# A nanobody against a YCII-related domain-containing protein

A tryptophan on a helix, with acidic residues nearby, is the landmark of this site on a YCII-related domain-containing protein. The binder is a nanobody, numbered sequentially along its chain. Every structure here is a prediction, and every verdict on binding is computed from those structures rather than measured.

Target: MKYMIMTFGEAATMMETKSTDWIREMIQFMHTLNDDLRDSGELVDAQGLTDGSQAKTVRIENGAPVPTDGPFAESKESLVGYWIVDVEGEARAIEIASRIVAFVEGPIEVRQIADGPPEV

Starting nanobody: QVQLQESGGGLVQAGGSLRLSCAASGSTSSINAMGWYRQAPGKQRELLASIRSNGLTIYADSVKDRFTISRDNAKNTVYLQINSLKPEDTAVYYCNSRRIKLFVVKGEYWGQGTQVTVSS

Co-folded model of the target and the binder:
């Protein structure tokens, strides 16, 4: 079963994102986790995104698509990264997410990836 | 303000061991991460290990078999056990502390460092 594990963040300042020591610690954590998941055959994908300040939201305005700056605007936090894992079940997805949440120091969303569109 | 004081460095023969200590004092209530770095002359500072108040540990690949980080949360003290020391482990060893939330370093402090010298 495939699950998406999603991390969320506030917009970081340029000074906070420029700490090379922090970036190296993040890289080491990511390498260790992803290597473990790769070795167990559970890793499907893992990507970091740019922060929400670089996002565009596209809506229909006057019958045409219009991009606006910023993430979908209903939250103080926006998606900044994800894993897709292929695991035996939800309990294993939560175990993996628990390692990630310990590093992030903030909540993590776990959602099962559907096998196809719902039957109607 | 947070102050960090390293101790336990010194001169040791190759194959030997040291236990480094770092005590945090001051406004420590929001610190949730402590770690060890080292810097040899002419090199960039590198992560060795870090530990979170929640128990998460991170190790650099180069030292994960020989070094062990531990923390006494009640004392705001972190330890680095460094075993099977080699001449290339000669460096200044720095303690670091952070307040981390949602992937962001909200505060960061460094000690003055302790010298470790490994003779052949």
């Amino acid at each position: 079963m495939k699950y998406m594990i999603m991390t969320f963040g506030e917009a970081a300042t340029m000074m906070e994102t420029k700490s090379t020591d922090w970036i190296r610690e993040m890289i080491q954590f990511m390498h260790t986790l992803n290597d473990d998941l790769r070795d167990s055959g559970e890793l499907v994908d893992a990507q970091g995104l740019t922060d929400g300040s670089q996002a565009k939201t596209v809506r229909i305005e006057n019958g045409a698509p219009v991009p606006t700056d910023g993430p979908f605007a209903e939250s103080k936090e926006s998606l900044v990264g994800y894993w897709i894992v292929d695991v035996e079940g939800e309990a294993r997805a939560i175990e993996i997410a628990s390692r990630i949440v310990a590093f992030v120091e903030g909540p993590i969303e776990v959602r099962q990836i559907a096998d196809g569109p719902p039957e109607v | 303000q947070v102050q960090l004081q390293e101790s336990g460095g010194g001169l040791v023969q190759a194959g030997g061991s040291l236990r480094l200590s770092c005590a945090a004092s001051g406004s420590t209530s929001s610190i949730n991460a402590m770690g060890w770095y080292r810097q040899a002359p002419g090199k960039q500072r590198e992560l060795l290990a870090s530990i979170r108040s929640n128990g998460l540990t991170i190790y650099a690949d180069s030292v994960k078999d020989r070094f062990t980080i531990s923390r006494d949360n009640a004392k705001n003290t972190v330890y680095l056990q460094i075993n099977s020391l080699k001449p290339e482990d000669t460096a200044v060893y720095y303690c670091n502390s952070r307040r981390i939330k949602l992937f962001v370093v909200k505060g960061e402090y460094w000690g003055q460092g302790t010298q470790v010298t490994v003779s052949s």

In the starting model, the nanobody's framework and CDR2 lie along the target helix bearing Asp21, Trp22 and Glu25. CDR3 reaches between that helix and the target's Glu10 and Val104. All substitutions are in the binder, and the starting design is the current lead.

## Where the CDR loops meet the target

Q: What do p.Ser50His and p.Ile58Ala do together in CDR2?

A: The pair ranks far worse. Binder Ser50 hydrogen-bonds to target Glu25, while Ile58 rests against the target's Glu25, Gln28, Phe29 and Phe103. The variant cannot be placed with confidence. Histidine may crowd the glutamate, or alanine may leave a gap, but this trial cannot separate them.

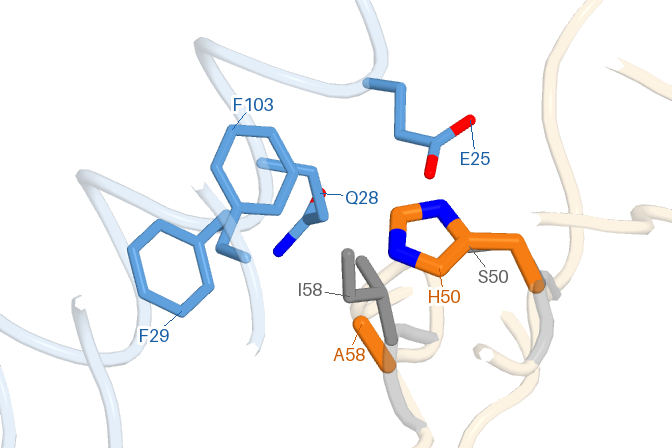
p.Ser50His and p.Ile58Ala, overlaid on the earlier pose near target Glu25, Gln28, Phe29 and Phe103, with old side chains gray, new ones orange and target residues blue. Dashes in these pictures mark polar contacts in a single prediction; a bond that most other predictions lack is treated as absent in the text.

Q: How about p.Asn32Tyr in CDR1 with p.Lys101Arg in CDR3?

A: By the model, this variant is far less likely to bind. Binder Asn32 touches target Glu105, and Lys101 only grazes target Val104 and Glu105. Both replacements add bulk near the same glutamate, though without a reliable pose, crowding is only a guess.

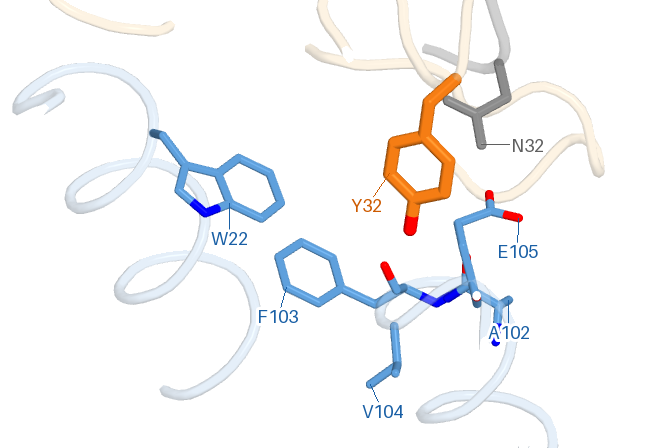
p.Asn32Tyr overlaid on the earlier pose, near target Trp22, Val104 and Glu105.

Q: What follows from p.Lys101Ser and p.Leu102Ile in CDR3?

A: The predicted effect is strongly negative. Binder Leu102 contacts target Glu10, Glu77 and Gly106, and its backbone hydrogen-bonds to those of target Val104 and Glu105. No dependable pose emerges for the variant. Isoleucine branches close to the backbone and might disturb that pairing, although losing the lysine could also matter.

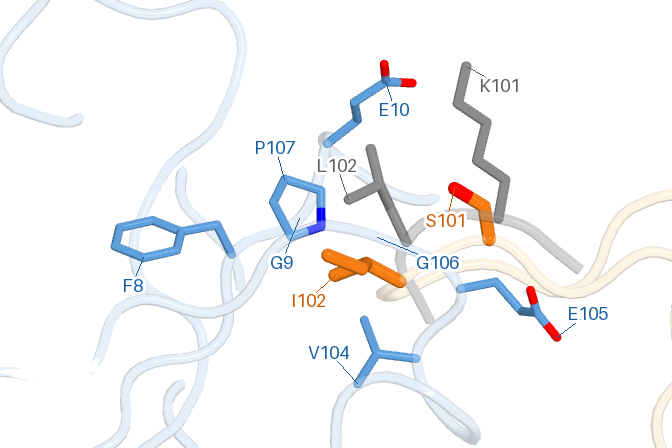
p.Lys101Ser and p.Leu102Ile overlaid on the earlier pose, near target Glu10, Val104, Glu105 and Gly106.

Q: What does p.Ile100Thr do in CDR3?

A: The modelled interaction gets stronger, and this becomes the current lead. Binder Ile100 touches target Trp22 and Glu105, whereas threonine keeps only the tryptophan. A smaller, more polar side chain plausibly suits a spot beside a charged group. Elsewhere, binder Glu108 gains a hydrogen bond to target Ser19, while Arg52 and Asn54 give up some contacts, so the cause may not be purely local.

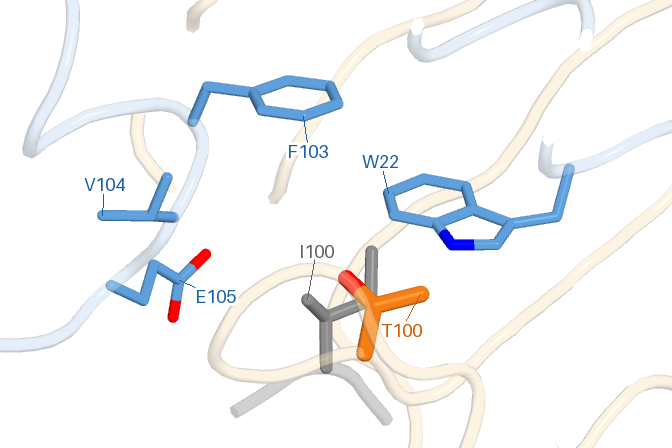
p.Ile100Thr with target Trp22 and Glu105.

## The hydrophobic pocket and its surroundings

Q: What happens with p.Tyr59Asn in CDR2 and p.Phe103Leu in CDR3?

A: The ranking is about the same, so the current lead stays. Binder Phe103 sits among the target's Thr7, Met26, Met30, Val80, Phe103 and Val104. Leucine loses Thr7, Met30 and Val80 but keeps the rest, along with the backbone hydrogen bond to target Trp22. Binder position 59 loses its backbone bond to target Gln28, and Asp61 picks one up. The pocket seems to tolerate a smaller hydrophobic occupant.

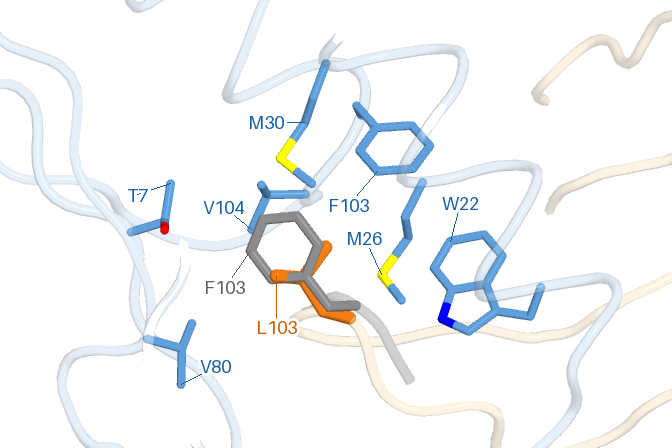
p.Phe103Leu with target Thr7, Met26, Met30, Val80 and Phe103.

Q: Where do p.Arg52Phe in CDR2 and p.Leu102Asn in CDR3 take the design?

A: It ranks far worse. Binder Arg52 lies against target Phe103 and forms a salt bridge with Glu105, which phenylalanine cannot do. Asparagine puts a polar group where binder Leu102 meets target Glu77 and Gly106. The variant's placement is too uncertain to read, and either substitution could be responsible.

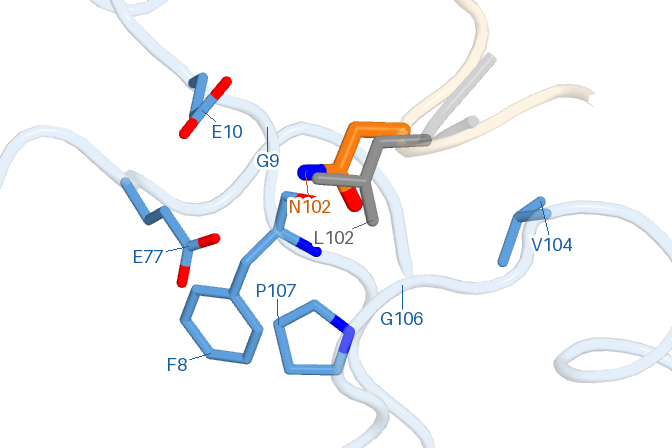
p.Leu102Asn with target Glu10, Glu77, Val104 and Gly106.

Q: What does p.Asn32Arg do on its own in CDR1?

A: The predicted effect is sharply negative. In the current lead, binder Asn32 hydrogen-bonds to target Glu105. Arginine offers the opposite charge to that glutamate, yet no trustworthy pose results. Together with the earlier tyrosine variant, this suggests limited room for a large side chain.

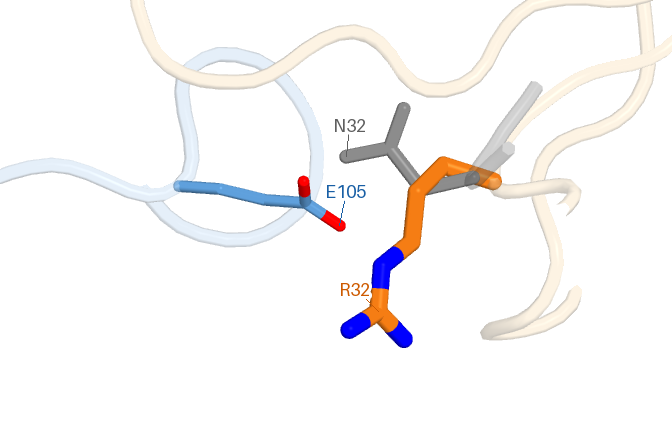
p.Asn32Arg with target Glu105.

Q: How do p.Tyr59Ile and p.Phe103Trp fare?

A: The predicted effect is roughly neutral, and neither is kept. The binder's new tryptophan hydrogen-bonds to target Thr7 and reaches Phe29 and Trp83, while losing Val80. Binder Ile59 merely brushes target Gln28, and Leu56 loses target Phe29. Gains and losses may cancel, but the pocket appears to accept a larger ring too.

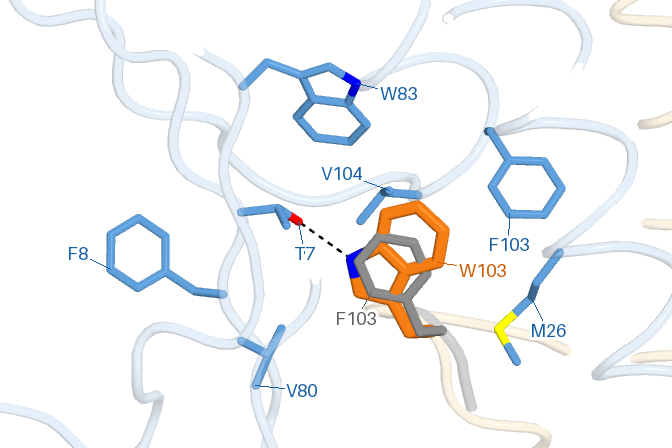
p.Phe103Trp with target Thr7, Met26, Val80, Trp83 and Phe103.

## The target's loops around Glu10 and Glu105

Q: What comes of p.Ile58Val in CDR2 with p.Leu102Ala in CDR3?

A: This variant ranks better, and both substitutions enter the current lead. Binder Val58 keeps the target's Gln28, Phe29 and Phe103 but lets go of Glu25. Binder Ala102 trades target Glu77 and Gly106 for Gly9, retains the backbone bond to Val104, and adds one to Glu10. A small side chain may let the backbones approach more closely, though the gain belongs to the pair. It comes despite binder Tyr37 losing its hydrogen bond to target Glu25.

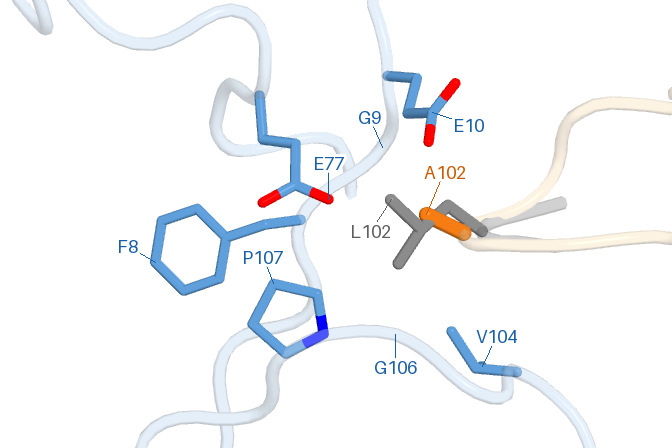
p.Leu102Ala with target Gly9, Glu10, Glu77 and Val104.

Q: What about p.Asn54Asp in CDR2 with p.Ala102Tyr in CDR3?

A: The modelled interaction gets much weaker. Binder Asn54 donates a hydrogen bond to the backbone of target Ala102, which a charged aspartate cannot do. Binder Tyr102 hydrogen-bonds to target Glu77 and reaches Gly106 and Pro107, but loses the backbone bond to Glu10. Farther off, binder Arg45 and Asp61 lose bonds to target Arg24 and His31, respectively.

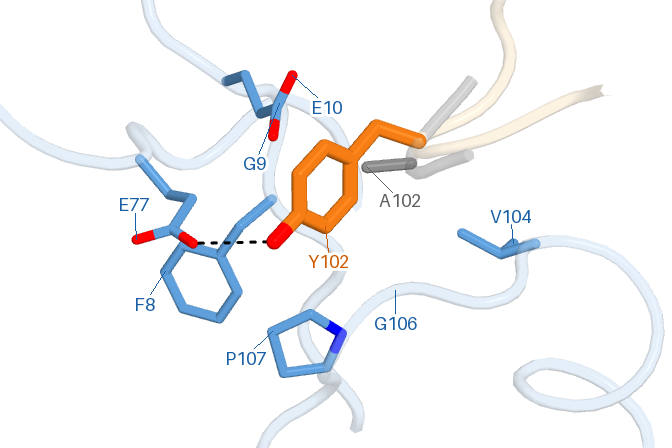
p.Ala102Tyr with target Glu10, Glu77, Gly106 and Pro107.

Q: What does p.Arg52Phe do alone?

A: The model finds binding far less likely. Here binder Arg52 hydrogen-bonds to the backbone of target Ala102, besides touching Phe103 and pairing with Glu105. A phenyl ring can supply neither polar interaction, and the variant has no convincing pose. This substitution could by itself account for the earlier result with p.Leu102Asn, leaving that asparagine unjudged.

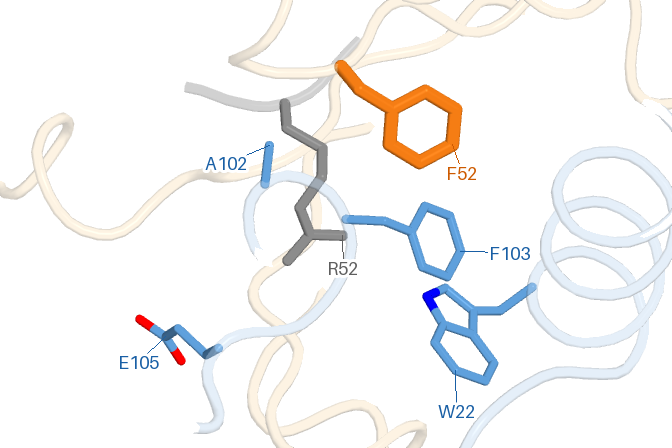
p.Arg52Phe with target Ala102, Phe103 and Glu105.

Q: And p.Ala102Tyr alone?

A: It ranks worse. The binder's tyrosine again bonds to target Glu77 and spreads over Phe8, Glu10, Gly106 and Pro107, but the Gly9 contact and the backbone bond to Glu10 disappear. Close backbone pairing may be worth more here than extra side-chain contact. The steeper drop with p.Asn54Asp suggests that the aspartate carries its own cost, at least alongside tyrosine.

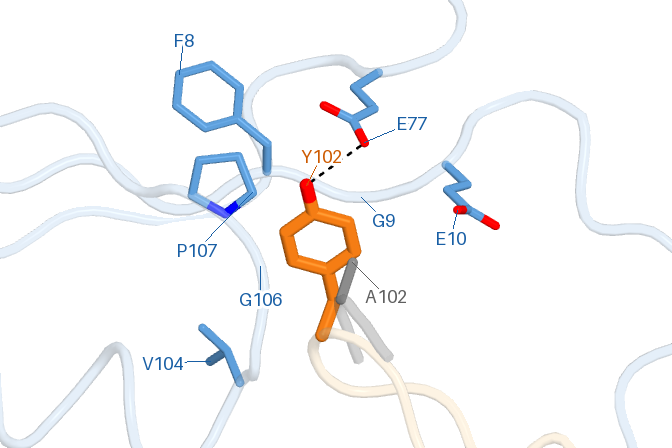
p.Ala102Tyr with target Phe8, Gly9, Glu10, Glu77 and Pro107.

Q: What is the effect of p.Arg52Thr?

A: It is predicted to be strongly negative, and the model settles on no clear pose. Threonine is polar, but it is uncharged and probably too short to span target Ala102 and Glu105. With phenylalanine faring similarly, the binder seems to need arginine's reach and charge here.

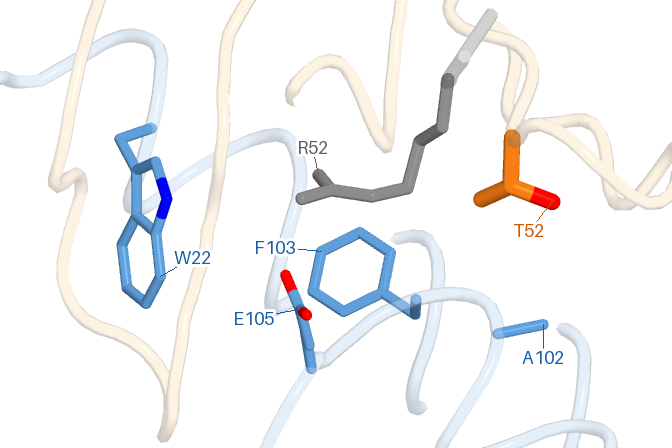
p.Arg52Thr with target Ala102, Phe103 and Glu105.

## The target helix from Trp22 to Phe29

Q: What do p.Arg98Ile and p.Val104Ile do in CDR3?

A: Together they rank far worse. Binder Ile98 still touches target Trp22, but the arginine's salt bridge with Glu25 is gone. Binder position 104 shifts from target Glu10 to Ala12, and binder Glu108 comes close to the like-charged target Asp21. Removing a positive charge from this acidic neighbourhood is a plausible cause, though two things change at once.

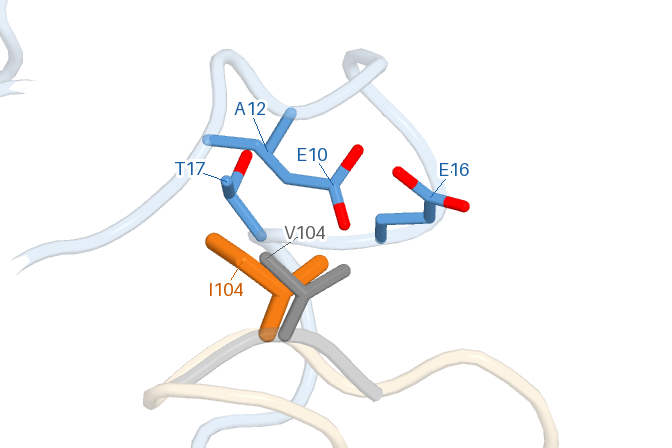
p.Val104Ile with target Glu10, Ala12, Glu16 and Thr17.

Q: How does p.Leu56Asn in CDR2 combine with p.Ala102Tyr?

A: The modelled interaction becomes much weaker. Binder Leu56 covers the target's Phe29, Ala102 and Phe103, whereas asparagine keeps only the alanine. Binder Tyr102 once more lacks the backbone bond to target Glu10. The drop exceeds that for tyrosine alone, so uncovering the aromatic rings probably adds to the cost.

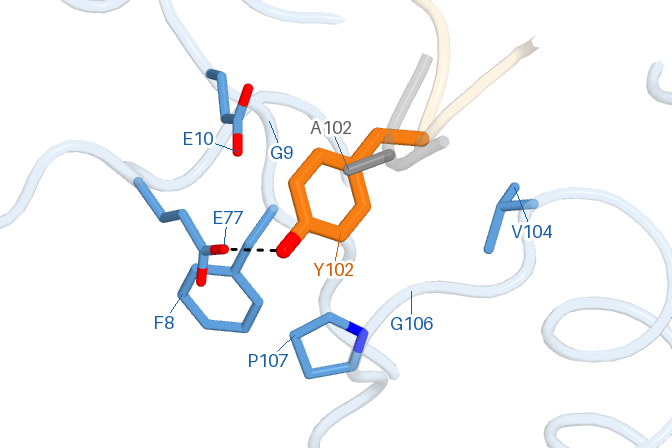
p.Ala102Tyr with target Glu10, Glu77, Gly106 and Pro107.

Q: What does p.Arg98Leu do by itself?

A: By the model, the variant is far less likely to bind, and its pose is unresolved. Leucine could in principle lie against target Trp22, but it cannot pair with Glu25. Both hydrophobic replacements of binder Arg98 remove that charge, which points to the salt bridge as an important anchor.

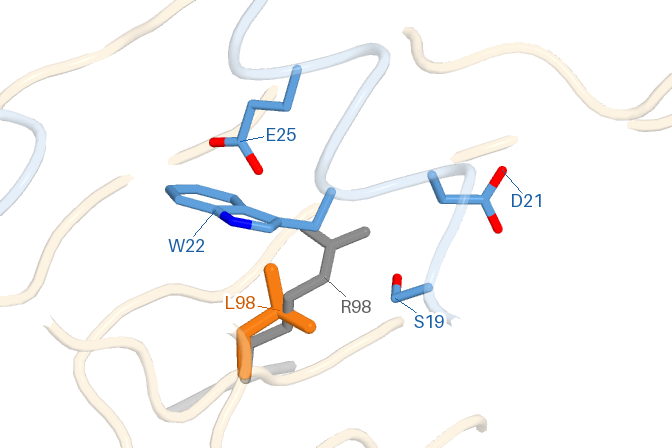
p.Arg98Leu with target Asp21, Trp22 and Glu25.

## The interface as a whole

The best design carries p.Ile58Val, p.Ile100Thr and p.Leu102Ala. It ranks far better than the start, and its predicted interface is moderately confident.

Final nanobody: QVQLQESGGGLVQAGGSLRLSCAASGSTSSINAMGWYRQAPGKQRELLASIRSNGLTVYADSVKDRFTISRDNAKNTVYLQINSLKPEDTAVYYCNSRRTKAFVVKGEYWGQGTQVTVSS

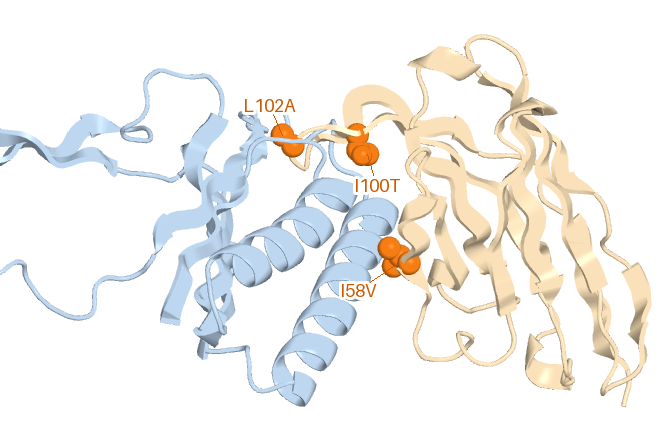
The final complex, with the target pale blue, the binder pale orange and side chains that differ from the start as orange spheres.

The predictions favor arginine at binder positions 52 and 98, each pairing with a target glutamate (Glu105 and Glu25, respectively) while lying against an aromatic ring. They favor hydrophobic Leu56 and Val58 over target Phe29 and Phe103, and a hydrophobic residue at binder position 103, where size seems flexible. Compact residues suit the neighbouring CDR3 positions: threonine at 100 beside target Trp22, and alanine at 102, with its backbone paired to target Glu10 and Val104. The binder's framework contacts with target Asp21 and Arg24 persist but go untested.

The predictions argue against removing either arginine's charge, or putting bulky residues at binder position 32 or tyrosine at 102. On less direct evidence, they also favor keeping the binder's Ser50 and Asn54 as hydrogen-bond donors and avoiding a polar residue at 56.